The binder covers a mostly helical patch on a DUF7508 domain-containing protein, where leucine and alanine side chains offer a small nonpolar surface among charged residues, with a short piece of strand and a loop tyrosine alongside.

Target sequence: MPLQKPWRDLERGTLSSVPDRPGIYELGDGSGTVQSVGHGVLRDEVKTALAYGDAESVRWEETHTLEQAESLADEHRERLE

Starting binder, a 78-residue helical minibinder: SMSKVERIYAFLDEMYFEMLDNFGGDTGQAYEQIVNAKKAGDDEAFLKLAKKLAELLKKIDGEKMKKIAEEIEELLNQ

Structure prediction before any mutation:
Amino acid sequence: MPLQKPWRDLERGTLSSVPDRPGIYELGDGSGTVQSVGHGVLRDEVKTALAYGDAESVRWEETHTLEQAESLADEHRERLE
Amino acid sequence: SMSKVERIYAFLDEMYFEMLDNFGGDTGQAYEQIVNAKKAGDDEAFLKLAKKLAELLKKIDGEKMKKIAEEIEELLNQ
Repeated sequence: MPLQKPWRDLERGTLSSVPDRPGIYELGDGSGTVQSVGHGVLRDEVKTALAYGDAESVRWEETHTLEQAESLADEHRERLE
Repeated sequence: SMSKVERIYAFLDEMYFEMLDNFGGDTGQAYEQIVNAKKAGDDEAFLKLAKKLAELLKKIDGEKMKKIAEEIEELLNQ
């Protein structure tokens, strides 16, 4: 099941809203379609996606630990297949 | 006491917004690969990619990107 969070435009201004905390994230093409699911320190992940790639939007959910984020990302990825 | 890799990564983080408008194609890809090498703990790959990023930045018009590239190279040569 996709994240129950609003889509944000993937742009420079969005970085101030992204926490420097562990989490799961989804990258989208701007249509509401999820292109990919990832995990990590959210601000680092969004900085990387902003630097390279073709995503137009992002949404995320903060977790307590990186391990929790990885587990959720694996579950979401499996459900998309 | 910070490692060479850690000093370069900290510098790239400090300069991220200065470089952001110049991330496109090969430059943005090199930055992504640097982040991935750092996450993997692959110091050899990290240092090679940092050198590649510096070379790409030198090709960009303007003194700011050239100065960033020179600082990366200086850190690489410590």

All structures here are modelled, and every effect on binding is a computer's judgment of the predicted interface rather than a measurement. Each variant makes one mutation in the binder and is compared with the best design so far, initially the starting sequence.

D21E, in the binder's first helix, is predicted to bind much worse. Binder Asp21 has no consistent partner in the starting model, yet lengthening it by one methylene, with the charge unchanged, leaves the complex without a reliable predicted arrangement. The contacts do not explain this result.

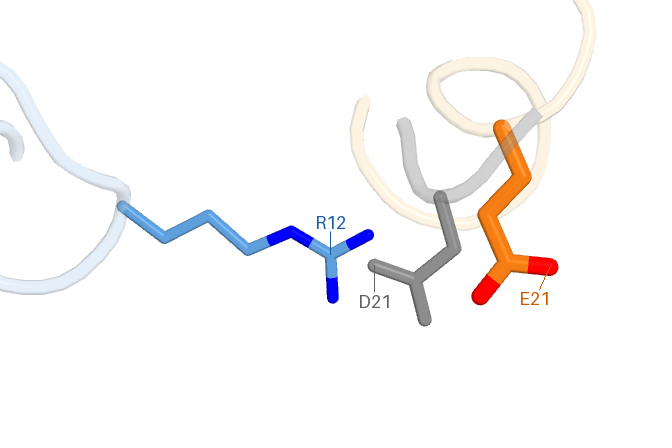
Close-up of D21E near target Arg12, with the old side chain in gray, the new one in orange and the target in blue. The close-ups each come from a single predicted structure, whose polar contacts are dashed; the discussion ignores those that don't recur across predictions.

L20D, one position earlier, underperforms in silico. Binder Leu20 rests against target Arg12 and Leu50, whereas the aspartate version cannot be placed on the target with confidence. A likely reason is that a carboxylate pays heavily to shed its water, and a leucine neighbor offers nothing in return.

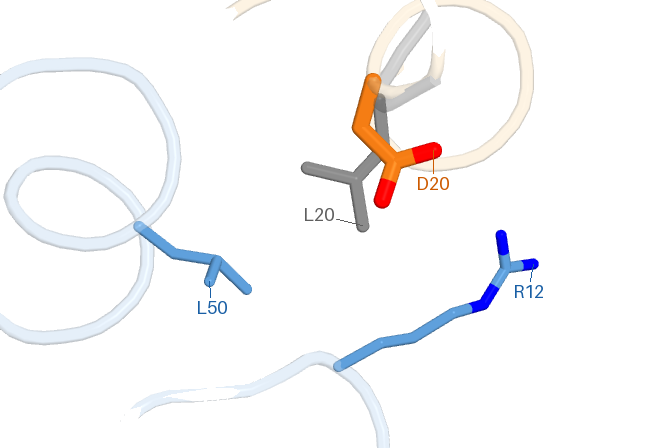
L20D overlaid on the earlier design's pose, with target Arg12 and Leu50.

With G28I, in the second helix, computed binding goes down sharply. Binder Gly28 only grazes target Ala51 and Tyr52, and with isoleucine there the docking becomes uncertain. A lightly touching glycine can look like an invitation to add bulk, but here the lack of a side chain may be what lets the helix approach.

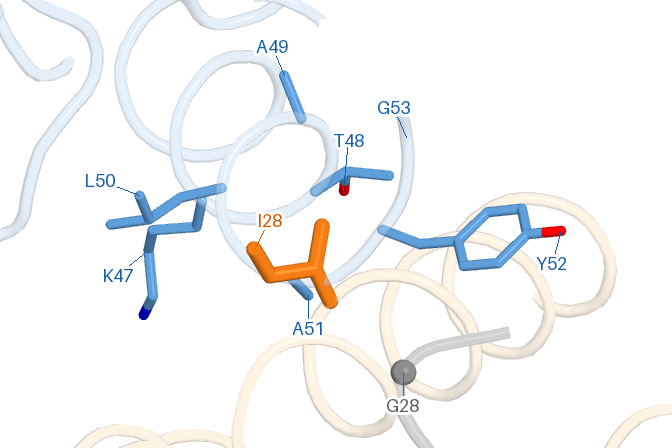
G28I overlaid on the earlier design's pose, with the target stretch from Lys47 to Gly53.

Y31D, also in the second helix, underperforms by a wide margin in silico. The ring of binder Tyr31 lies against target Ala51, and the variant has no dependable binding mode. Aspartate is probably too short and too polar to cover that methyl group as the ring does.

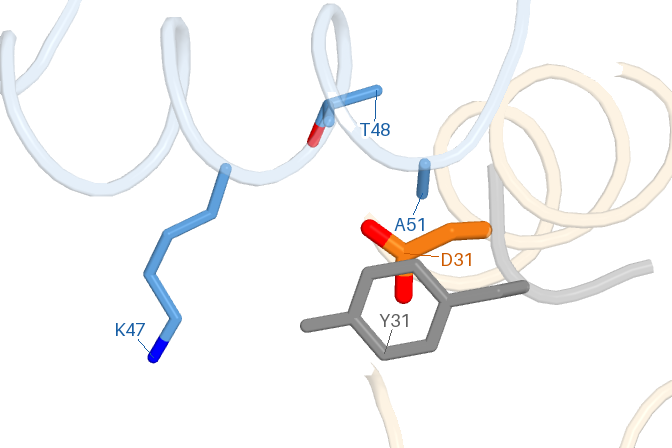
Y31D overlaid on the earlier design's pose, with target Lys47, Thr48 and Ala51.

The neighboring mutation E32D is predicted to bind far worse. Binder Glu32 leans on target Thr48 and Tyr52, and shortening it leaves no trustworthy model of the complex. Since both residues are acidic, the result points to glutamate's reach and extra aliphatic surface as the useful features.

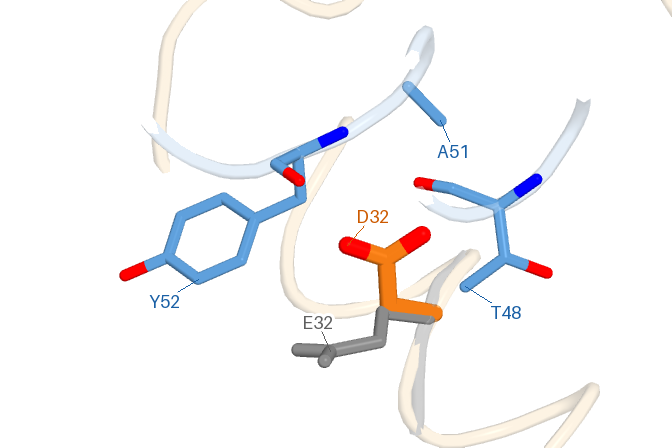
E32D overlaid on the earlier design's pose, with target Thr48, Ala51 and Tyr52.

Y16F, in the first helix, is predicted to bind far better. Binder Tyr16 touches target Leu15 and Lys47 and hydrogen bonds to the latter's backbone. Phenylalanine gives up that bond, keeps both packing partners and adds target Leu50. The binder also shifts, so that its Tyr9 packs against and hydrogen bonds to target Asp44, while its Asp21 forms a salt bridge with target Arg12. Removing the hydroxyl plausibly lets the ring settle among the leucines and seats the whole helix better. Y16F is carried forward.

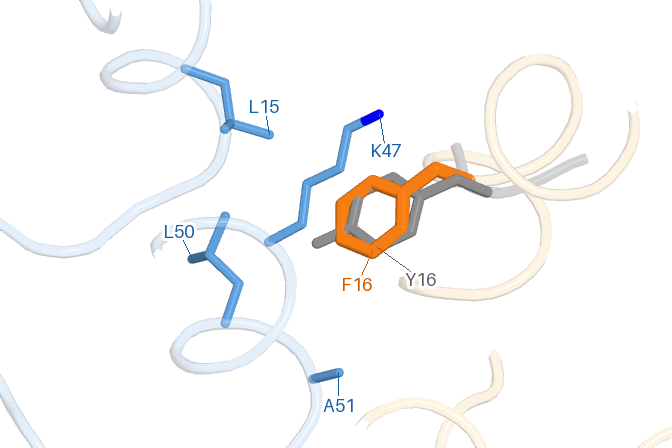
Y16F with target Leu15, Lys47, Leu50 and Ala51.

On that background, Y9F makes computed binding go up. The ring at this position, early in the binder's first helix, stays against target Asp44 but loses its hydrogen bond to it. That bond may not have repaid the cost of taking both polar groups out of water, although the contacts alone do not show why. The best design so far now carries Y16F and Y9F.

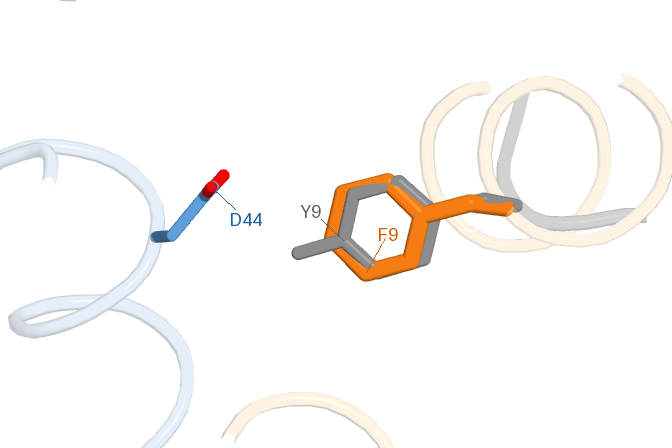
Y9F beside target Asp44.

G25K, at the start of the second helix, underperforms that double mutant in silico. Binder Gly25 just brushes target Tyr52, while lysine makes a salt bridge to target Asp54. Binder Leu20 and Val35 also pick up contacts with target Arg12 and Asp44, respectively. These gains do not account for the decline. Perhaps glycine suits the backbone geometry where the helix begins, and an exposed ion pair is too little compensation.

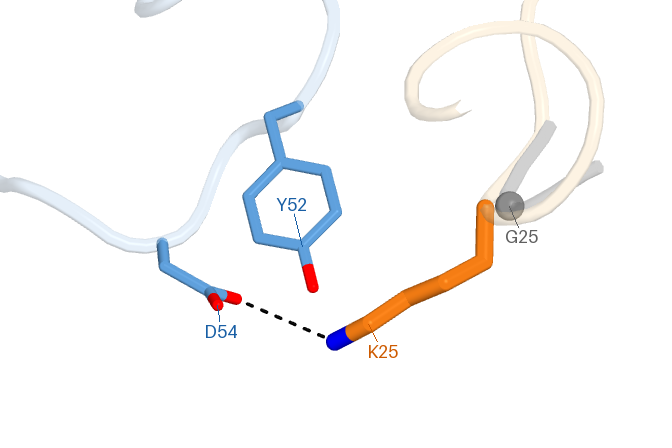
G25K with target Tyr52 and Asp54.

A45G leaves computed binding about the same. The position lies in the binder's third helix, and neither alanine nor glycine keeps up any contact with the target. Glycine generally favors helices less, but no clear penalty appears here. Alanine stays.

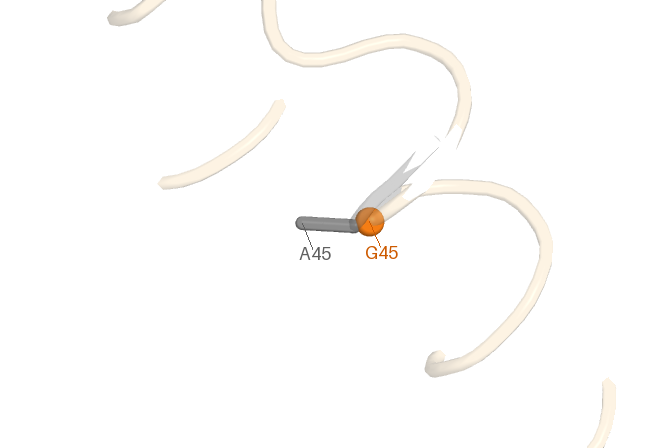
A45G, with no target residue near enough to draw.

When E32D is made in the double mutant, computed binding again goes down steeply. Binder Glu32 still lies against target Thr48 and Tyr52, and aspartate again leaves the binder's placement unresolved. The changes in the first helix apparently do not relax the need for a longer side chain here.

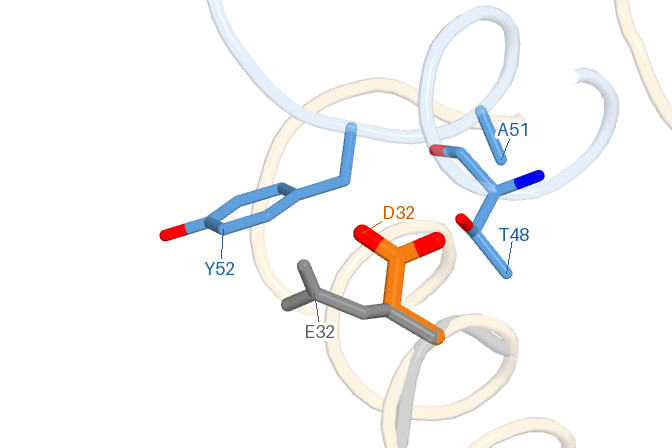
E32D superimposed on the earlier design's pose, beside target Thr48, Ala51 and Tyr52.

K39N, late in the second helix, is predicted to bind worse. Binder Lys39 forms a salt bridge with target Glu45 and a hydrogen bond to the backbone of target His39. Asparagine manages only a hydrogen bond to that glutamate. A long, positive side chain seems to serve both partners in a way that a short, neutral amide cannot.

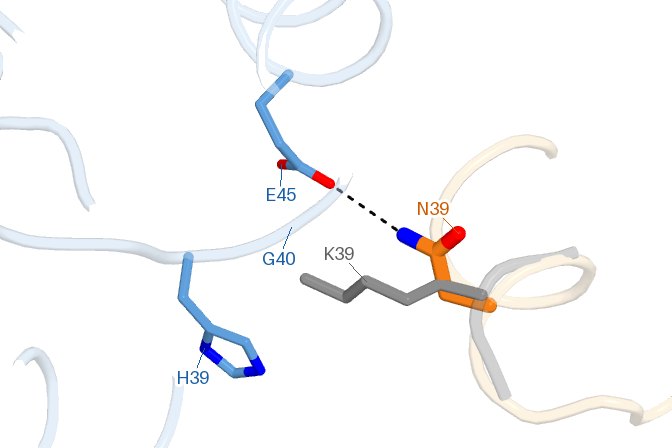
K39N with target His39, Gly40 and Glu45.

For F23D, in the loop between the first two helices, computed binding goes down. Binder Phe23 covers target Ala51, whereas aspartate finds no lasting partner. Binder Phe16 and Leu20 now touch that alanine, but Phe16 loses target Leu15. The rearranged contacts appear to be an incomplete substitute for the loop's ring.

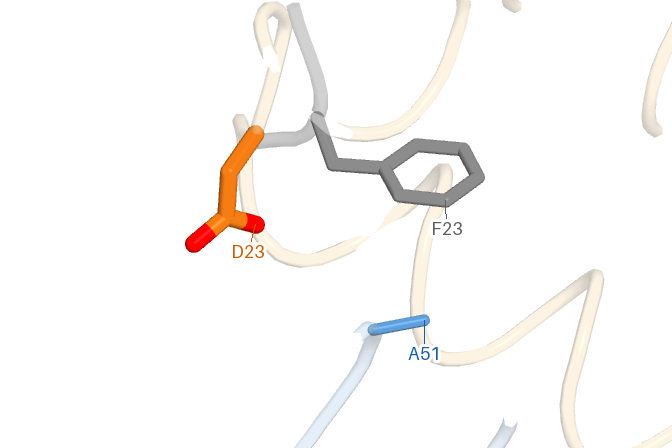
F23D beside target Ala51.

F17D, in the first helix, performs about level with the best design so far in silico. Binder Phe17 sits against target Arg12 and Leu15. Aspartate instead engages that arginine through a salt bridge and a backbone hydrogen bond, and binder Leu20 gains contact with it too. Unlike the same substitution in the loop, this one finds a countercharge, which probably offsets the lost ring. Phenylalanine is retained.

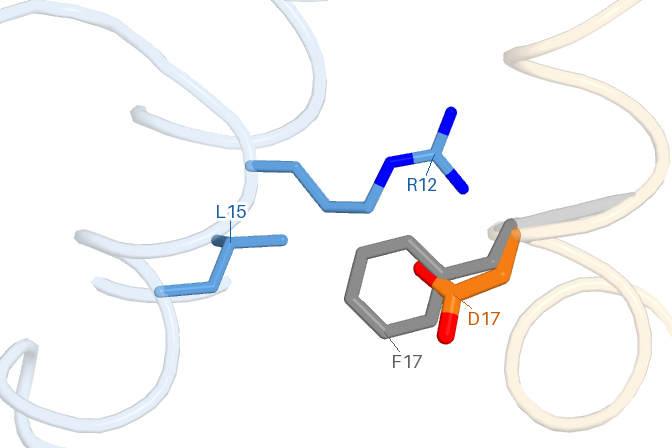
F17D with target Arg12 and Leu15.

Back in the loop, F23I is predicted to bind much worse. With isoleucine replacing the ring that covers target Ala51, the prediction no longer settles on a convincing complex. Hydrophobicity alone is evidently insufficient, and a beta-branched side chain may fit this loop poorly. The contacts leave open why it costs more than aspartate does.

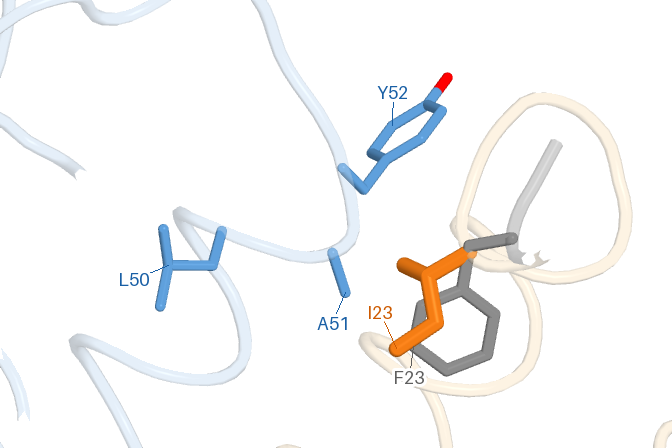
F23I overlaid on the earlier design's pose, with target Leu50, Ala51 and Tyr52.

L20W heavily underperforms in silico. In the best design so far, binder Leu20 meets target Leu50, and with tryptophan the binding mode becomes doubtful. The indole is probably too bulky. Together with L20D, this suggests a site that selects for both moderate size and nonpolar character.

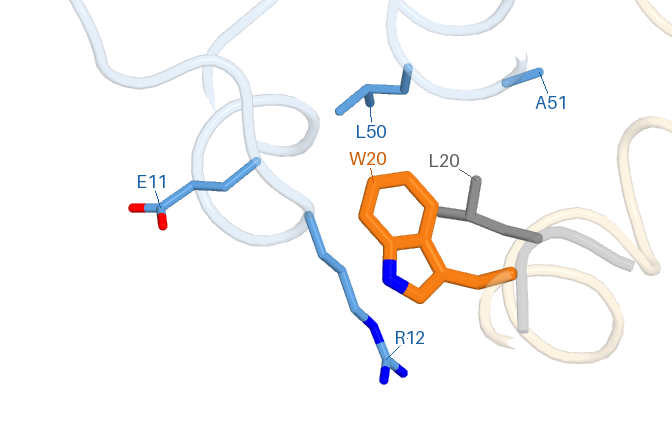
L20W with target Glu11, Arg12, Leu50 and Ala51.

Computed binding is essentially unchanged by Q29R, in the second helix. Binder Gln29 lies against target Tyr52 and hydrogen bonds to it, while arginine keeps only the packing. The hydrogen bond therefore looks dispensable, at least when another long side chain meets the ring. Glutamine stays.

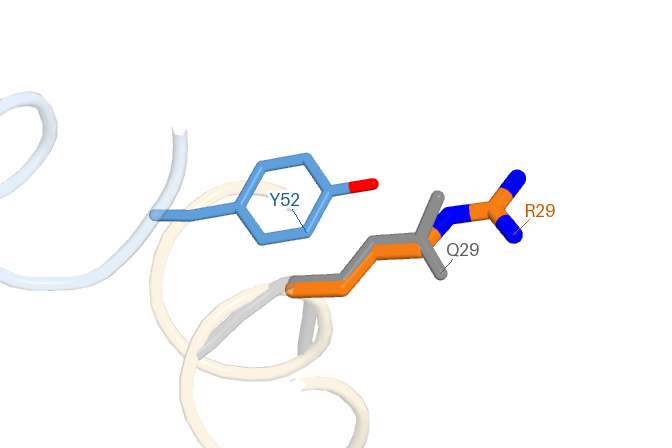
Q29R beside target Tyr52.

A45S is predicted to bind about as well as the best design so far. Serine, like alanine, makes no regular contact with the target from the third helix. Binder Leu20 gains a contact with target Arg12, but that contact comes and goes among variants without tracking the outcome. The mutation is not kept.

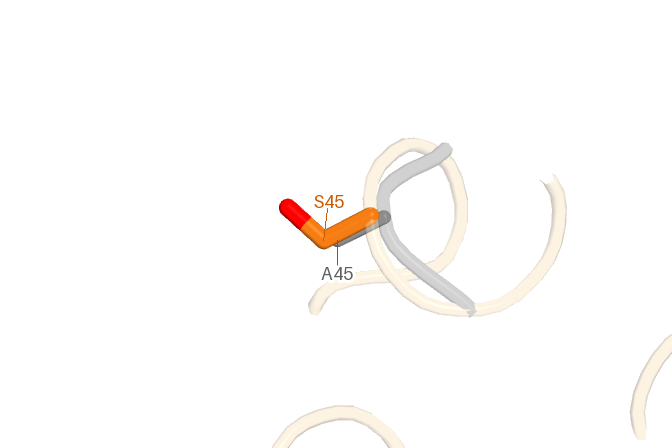
A45S, with no target residue close enough to show.

D21E, now in the double mutant, underperforms in silico. Here binder Asp21 has a salt bridge with target Arg12, and glutamate only skims that arginine. The extra methylene probably puts the carboxylate out of position. That cannot be the whole explanation, because the mutation also fares badly in the starting design, which lacks the bridge.

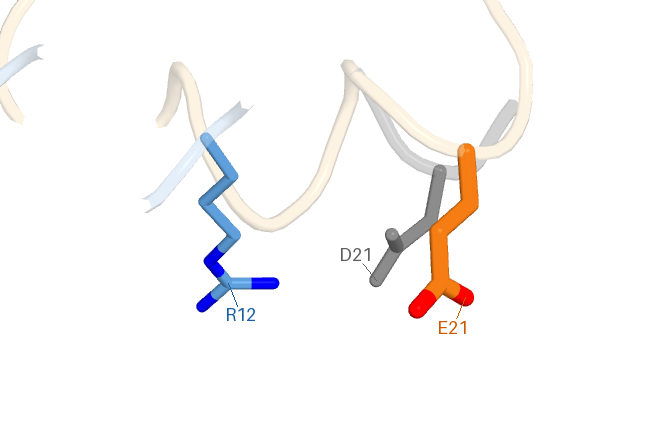
D21E beside target Arg12.

The best design overall is the starting sequence plus Y16F and Y9F. It is predicted to bind far better than the start, and its interface is modelled with confidence.

Final sequence: SMSKVERIFAFLDEMFFEMLDNFGGDTGQAYEQIVNAKKAGDDEAFLKLAKKLAELLKKIDGEKMKKIAEEIEELLNQ

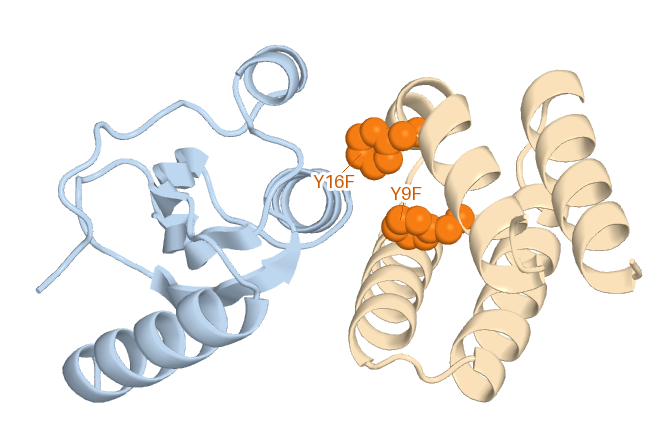
The whole final complex, with the target in pale blue, the binder in pale orange and the side chains changed by Y9F and Y16F as orange spheres.

For this target, the predictions favor closely fitted nonpolar side chains over its Leu15, Leu50 and Ala51. On the binder, that means phenylalanine rather than tyrosine at position 16, a medium-sized leucine at 20, and the rings of Phe23 and Tyr31. Phenylalanine is also preferred at binder position 9, even beside target Asp44. Around this center, reach appears to matter along with charge: binder Asp21 suits target Arg12, the longer binder Glu32 suits target Thr48 and Tyr52, and binder Lys39 spans target Glu45 and the backbone of target His39.

The models leave some freedom at binder position 17 (phenylalanine or aspartate), 29 (glutamine or arginine) and 45, which is off the interface. They disfavor aspartate at binder positions 20, 23, 31 and 32, tryptophan at 20, glutamate at 21, isoleucine at 23 and asparagine at 39, and they prefer binder Gly25 and Gly28 to the larger residues tried there. On this surface, predicted binding seems to follow shape and fit more closely than added hydrogen bonds or salt bridges.